Engineer: The target is a VapC family toxin from a Pseudomonadota type II toxin-antitoxin system: MIGIDTNVLVRYLVQDEPQQSAKATKLMESFTNEAQGFISITVLLETTWVLERAYKVGRYDIGQVVNTLLRTSALEIQDADQVHLAVRRFEMATCGFADCLLVEQGRANGCHHTLTFDKKALSAGMVVKWTSGVEPEQEE

The starting design is a 74-residue minibinder: MKAEIKKEIKETFEELRKSPSLKEKLELADKIIALNKELRKLGEEKDTPFNLFFLRAIVDKYIIKREIEEEEER

Predicted structure:
């Protein structure tokens, strides 16, 4: 199993550096079910951020990229169940993929809520208020 | 059939790479995306080579659109 860095994955997807993109392509195409490529949550977050901010990839297609990576049998995605849930959340939200993943990571670790100062993150299911204890004011 | 769709995806991708027309490249990327969606309906949603073609086609659309916009600014 070989880990894939963000720049390798981005060179493969974007094809903007001919020599590095060719090497990235050979690597990505070399993975098999028996000799998988590994993509960490860190790489997913950096890749989706780069695609959105530098290349203006729309949020529907960001979701399609992550879903397709999750479905690709020769790729192993770190905490794939959490990532899958985060994509489902992202499809219903108006915030970034990172906020959706933070919520799902918290849930997987027994968090009742994820608190934020950012109103945009409310659509991911984060909360902006808390009281003493674990029950913020937010309803479903 | 699956085999025919897979062959057409490969041929369309090669045509995209060789095309001198940005507008034609964009149309070919859309075609690759549509063919991959058909392949998924037939149960091939985990096939590594064709998922890689799908990823490339999605991102290529944005690269090609950006190149078209840059030409229009000249």
């Amino acid at each position: 199993m070989i880990g894939i860095d963000t720049n390798v994955l981005v060179r493969y997807l974007v094809q903007d550096e001919p020599q590095q993109s060719a090497k990235a392509t050979k690597l990505m195409e070399s993975f098999t079910n028996e000799a998988q490529g590994f993509i960490s949550i860190t790489v997913l977050l950096e890749t989706t951020w780069v695609l959105e901010r530098a290349y203006k990839v729309g949020r529907y297609d960001i979701g399609q990229v992550v879903n397709t990576l999750l479905r690709t049998s020769a790729l192993e995605i770190q905490d794939a169940d959490q990532v899958h849930l985060a994509v489902r959340r992202f499809e219903m939200a108006t915030c970034g993929f990172a906020d959706c993943l933070l919520v799902e990571q918290g849930r997987a670790n027994g968090c009742h809520h994820t608190l934020t100062f950012d109103k945009k993150a409310l659509s991911a299911g984060m909360v902006v208020k808390w009281t003493s204890g674990v029950e913020p004011e937010q309803e479903e | 059939m699956k085999a025919e769709i897979k062959k057409e995806i490969k041929e369309t991708f090669e045509e995209l790479r060789k095309s001198p027309s940005l507008k034609e490249k964009l149309e070919l990327a859309d075609k690759i995306i549509a063919l991959n969606k058909e392949l998924r309906k037939l149960g091939e949603e985990k096939d590594t080579p064709f998922n890689l073609f799908f990823l490339r086609a999605i991102v290529d659309k944005y690269i090609i659109k950006r190149e078209i916009e840059e030409e229009e600014e000249r």

How does it sit?

Analyst: All structures and binding outcomes here are computed, not measured. The binder's third helix lays L52, L55 and V59 on a largely hydrophobic target surface including Y12, L13, V65 and L69. Binder K46, T48 and N51 hydrogen-bond to the target's T72–A74 loop, and R40 reaches target T68 from helix 2.

Engineer: Is the L55R, Y62F mutant going to bind the target worse?

Analyst: Yes, far worse in the prediction, with no reliable placement. Arginine puts a charge where leucine meets target V65, T68 and L69, while phenylalanine lacks the hydroxyl of Y62, which bonds to target G58 and D61. Either could be responsible.

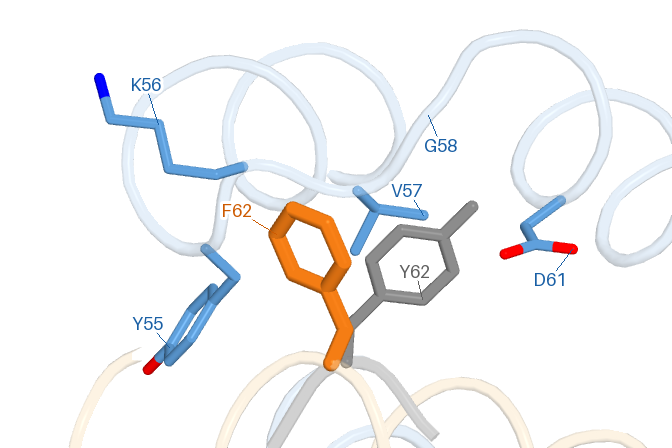
Y62F near target Y55, K56, V57, G58 and D61, with the old side chain gray, the new orange and the target blue. Throughout, dashed lines are the polar contacts of just the one model drawn; the text goes by what most predictions agree on, which may be fewer bonds.

Engineer: Suppose F13R and I63K were present. Would this be a poorer binder?

Analyst: No, a better one is predicted, and it becomes the baseline. K63 trades contact with target Y55 for a hydrogen bond to the target's V14 backbone, and R13, in helix 1, grazes target E29. Binder R56 and K61 also gain polar links to target T25 and D61. Neither mutation can take sole credit.

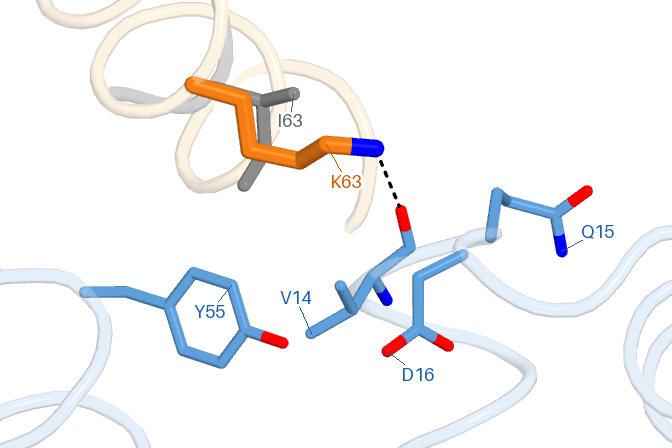
I63K beside target V14, Q15, D16 and Y55.

Engineer: What consequence do N51Y and L55G have for binding?

Analyst: Predicted binding becomes much weaker. Tyrosine loses N51's hydrogen bond to target T72, and glycine leaves leucine's hydrophobic patch mostly uncovered. Bonds to target T68 and S73 also disappear.

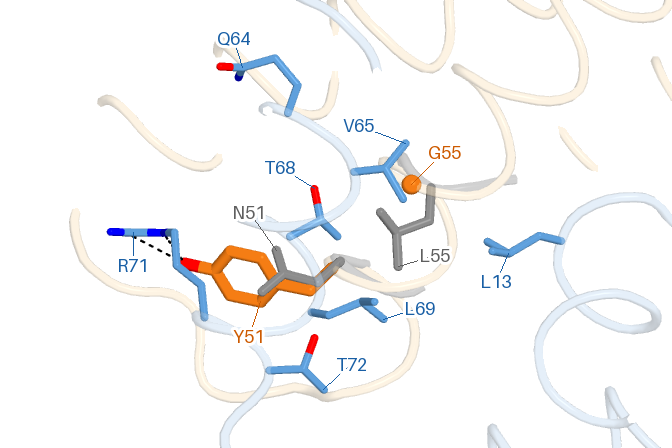
N51Y and L55G near target L13, V65, T68 and T72.

Engineer: Will the L55F, R56K mutant bind worse?

Analyst: Yes, far worse, as modelled. Phenylalanine keeps leucine's partners and adds target Y12, but lysine gives up arginine's contacts with target Y12, Q15 and T25. Binder K46 also releases target S73, so the binder may sit differently.

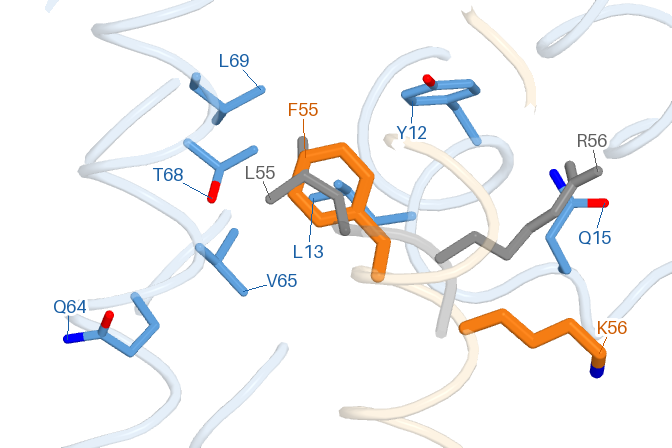
L55F and R56K among target Y12, L13, Q15, V65 and L69.

Engineer: Suppose it carried F53Y and L55I. Would binding suffer?

Analyst: No, it is expected to be about as good, and the baseline stays. Isoleucine covers the same target L13, V65, T68 and L69, suggesting that a similarly sized aliphatic group fits. Either ring at binder position 53 only brushes target Y12 and E29.

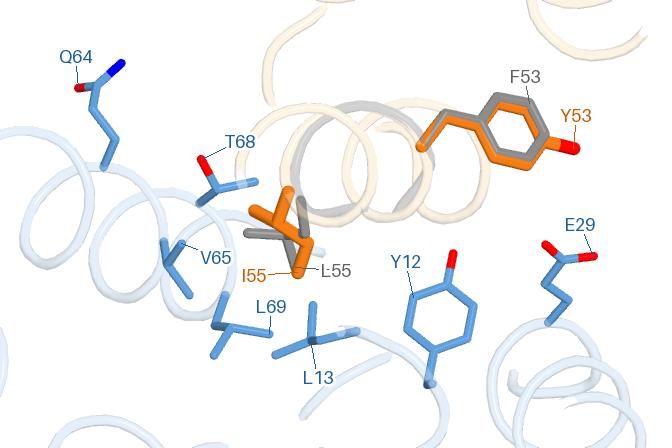
L55I and F53Y with target Y12, E29, V65 and L69.

Engineer: What do T48Y, F53H, L55Y and V59L do to binding?

Analyst: Computed binding falls sharply, leaving no dependable structure. Larger side chains replace T48 at the target's T72–A74 loop and L55 and V59 on its hydrophobic surface. Crowding is plausible, but no mutation is isolated.

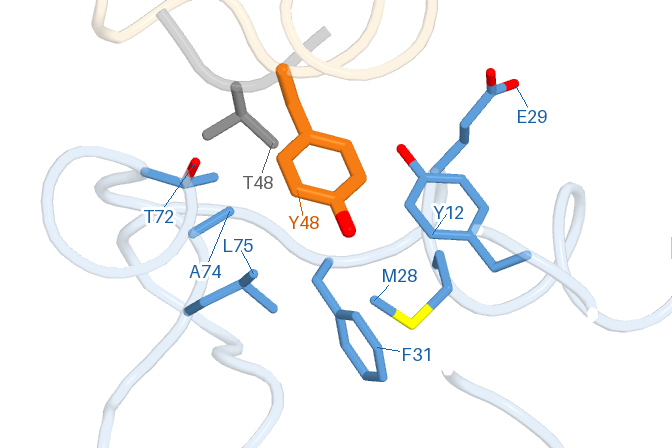
T48Y near target F31, T72 and A74.

Engineer: Is the R40Y, R56F mutant going to bind worse?

Analyst: Yes, the prediction is far worse. Y40 rests against target R71 instead of bonding to T68. F56 keeps target Q15 but loses Y12 and the T25 bond. Giving up both arginines' hydrogen bonds may contribute.

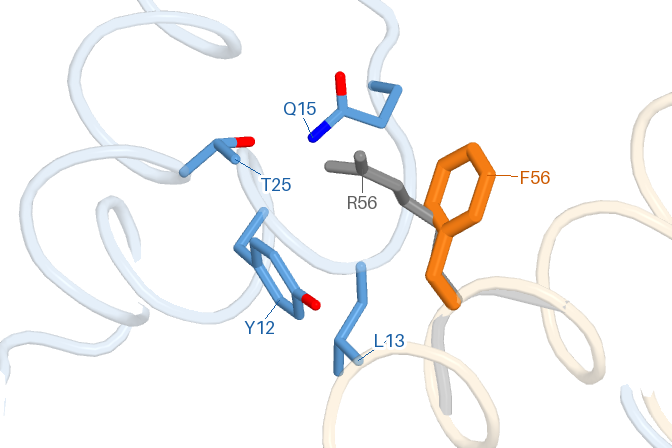
R56F beside target Y12, L13, Q15 and T25.

Engineer: Suppose K37Y and R56K were present. Would the binder be poorer?

Analyst: Yes, much poorer by prediction. Y37, in helix 2, gains a hydrogen bond to target Q64. The shorter lysine keeps target Y12 and Q15 but misses T25, and binder K46 and N51 lose bonds to target S73 and T72. New contacts apparently fail to compensate.

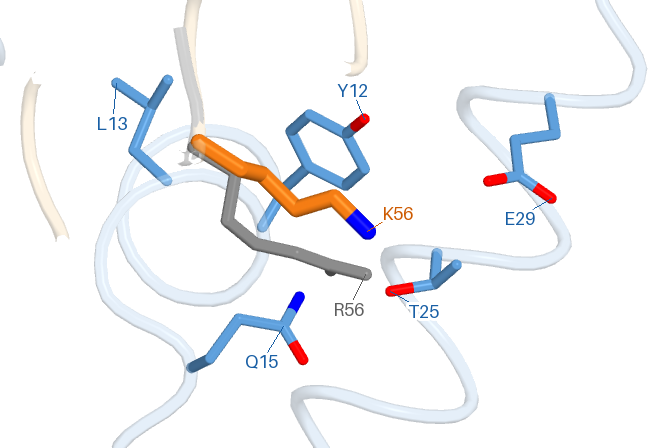
R56K near target Y12, Q15, T25 and E29.

Engineer: What consequence do N51F and F54M have?

Analyst: Modelled binding becomes far weaker. F51 cannot hydrogen-bond to target T72 as asparagine does, and methionine only skims target Q64 and T68, where the baseline's ring rests. Binder R56 also loses its bond to target T25.

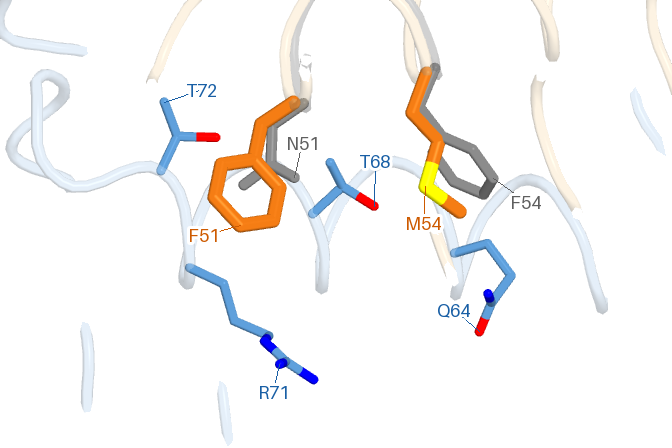
N51F and F54M facing target Q64, T68, R71 and T72.

Engineer: Will the D30L, P49I, F53Y, D60Q mutant bind worse?

Analyst: No, it is predicted to bind better, and all four join the baseline. I49 now lies against target E29, and Q60 bonds to the target backbone at L13 and V14, plausibly because its amide can donate hydrogen bonds where aspartate cannot. Y53 stays peripheral and L30 makes no lasting contact. Their separate shares are unknown.

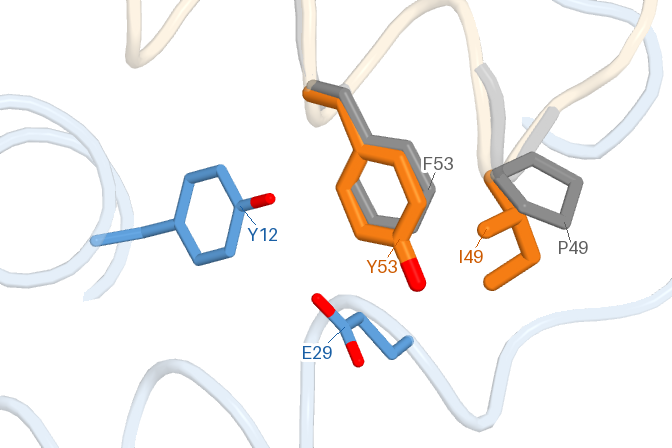
F53Y and P49I beside target Y12 and E29.

Engineer: Suppose R40K, E45Q, R56H and K61E were added. Would binding be poorer?

Analyst: Yes, far poorer as computed, with no trustworthy placement. The mutations remove salt bridges from binder E45 to target R71 and from binder K61 to target D61, where glutamate could be repelled. Both hydrogen-bonding arginines also give way to shorter residues.

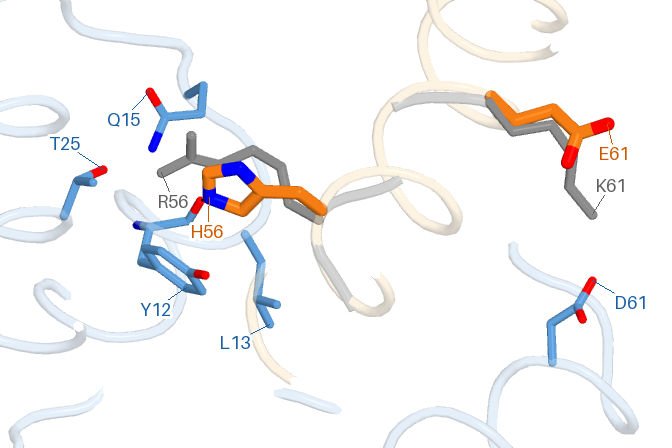
R56H and K61E with target Y12, Q15, T25 and D61.

Engineer: How do T48S and R56F affect binding?

Analyst: It is expected to weaken. Serine still bonds to target S73 and A74 but, lacking threonine's methyl, loses the packing against T72 and A74. F56 stays against target Y12 and Q15 without arginine's hydrogen bonds.

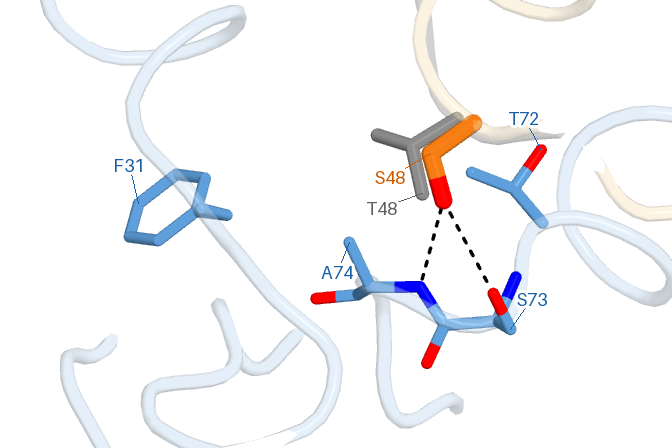
T48S beside target F31, T72, S73 and A74.

Engineer: Is the R40M, E45S, N51H, Y53F mutant going to bind worse?

Analyst: Yes, worse in the prediction. Histidine preserves the bond to target T72, and F53 remains marginal. However, M40 drops the bond to target T68, S45 loses the salt bridge to target R71, and bonds to target S73 and A74 go too.

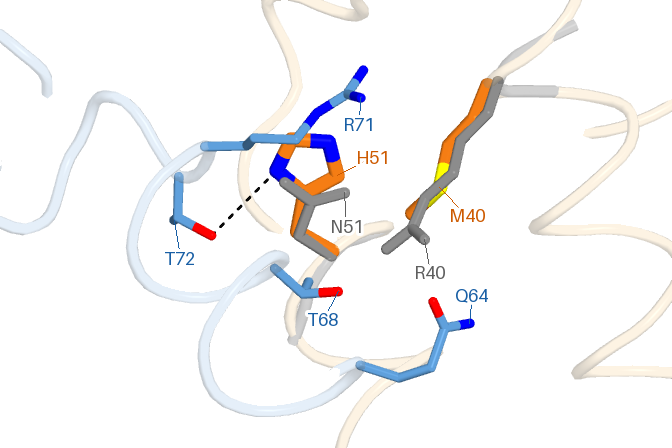
N51H and R40M near target Q64, T68, R71 and T72.

Engineer: Suppose it had R40Y, K46E, L55Y and R56W. Would it be a poorer binder?

Analyst: Yes, a far poorer one is predicted. Binder Y55 extends to target Y12, but W56 retains only target Q15, Y40 loses the bond to target T68, and E46 leaves target S73. The added bulk may pry the binder from that loop.

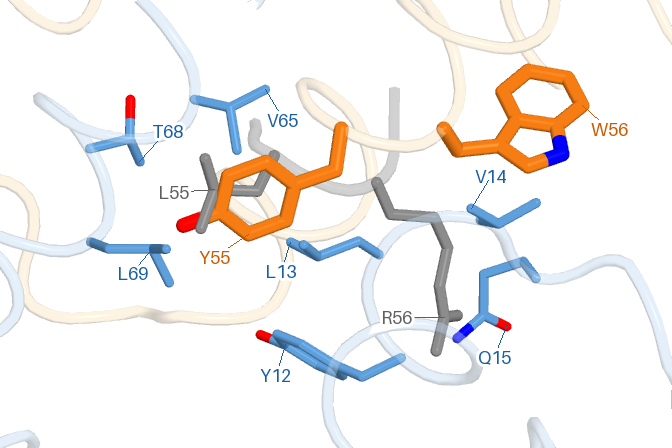
L55Y and R56W among target Y12, L13, Q15, V65 and L69.

Engineer: What consequence do F54Y and R56F have?

Analyst: Computed binding becomes weaker. Y54 meets target T68 just as phenylalanine does, while F56 forfeits hydrogen bonds to target Y12 and T25. Elsewhere, binder E45 and T48 lose polar links to target R71 and S73, which may contribute.

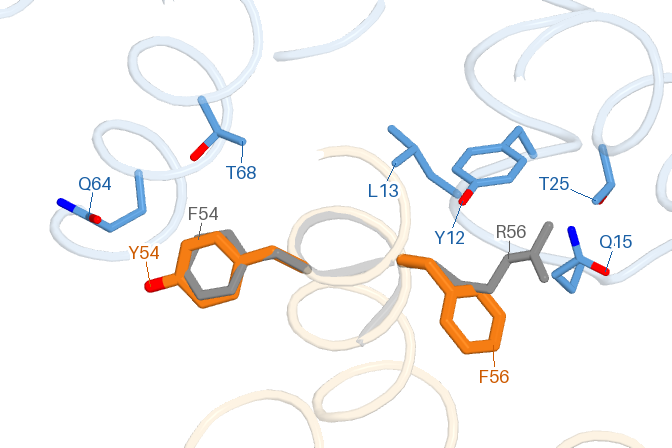
R56F and F54Y with target Y12, Q15, T25 and T68.

Engineer: Will the E14R, R56F mutant bind worse?

Analyst: No, about equally by prediction, so the baseline stands. R14, in helix 1, has no lasting target contact. F56 still lies against target Y12 and Q15, and binder R13 forms a salt bridge with target E29. That bridge also appears when R56F accompanies T48S or F54Y, so those partners may explain the losses there, unless E14R compensates here.

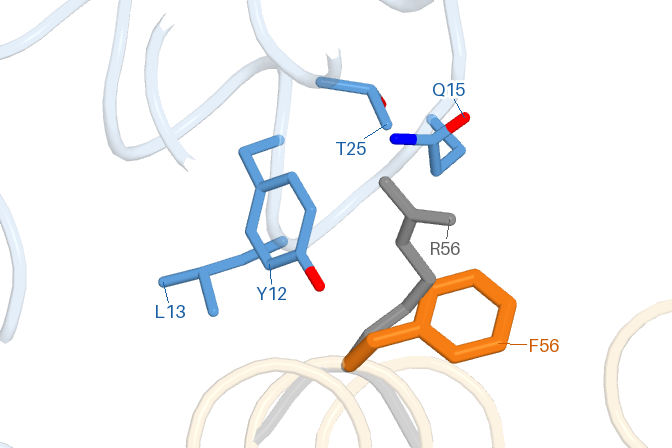
R56F against target Y12, L13, Q15 and T25.

Engineer: Which design is best overall?

Analyst: The one carrying F13R, D30L, P49I, F53Y, D60Q and I63K, predicted to bind far better than the start: MKAEIKKEIKETREELRKSPSLKEKLELALKIIALNKELRKLGEEKDTIFNLYFLRAIVQKYKIKREIEEEEER

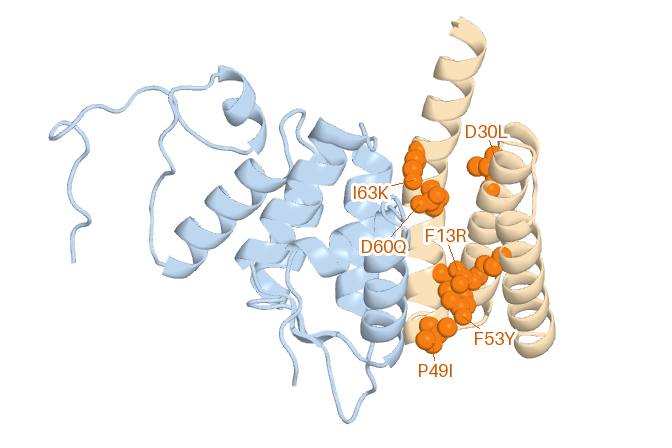
The final complex, with the target pale blue, the binder pale orange and changed side chains as orange spheres.

Engineer: What does this target want from a binder?

Analyst: The predictions favor a helix with a hydrophobic face, formed by binder L52, F54, L55 and V59. Position 55 suits leucine or isoleucine, whereas every mutant with arginine, glycine or an aromatic there fares far worse, though always alongside other mutations.

Around that face they favor polar anchors: binder K46, T48 and N51 at the target's T72–A74 loop, R40 and E45 toward target T68 and R71, K61 and Y62 toward target D61, and donors at 60 and 63 for the target backbone around V14. At binder position 56, arginine supplies both packing and hydrogen bonds, though phenylalanine is tolerated in one pairing. The predictions discourage combinations that add bulk at 48 or 51, break the salt bridges or loosen the hold on the target's loop.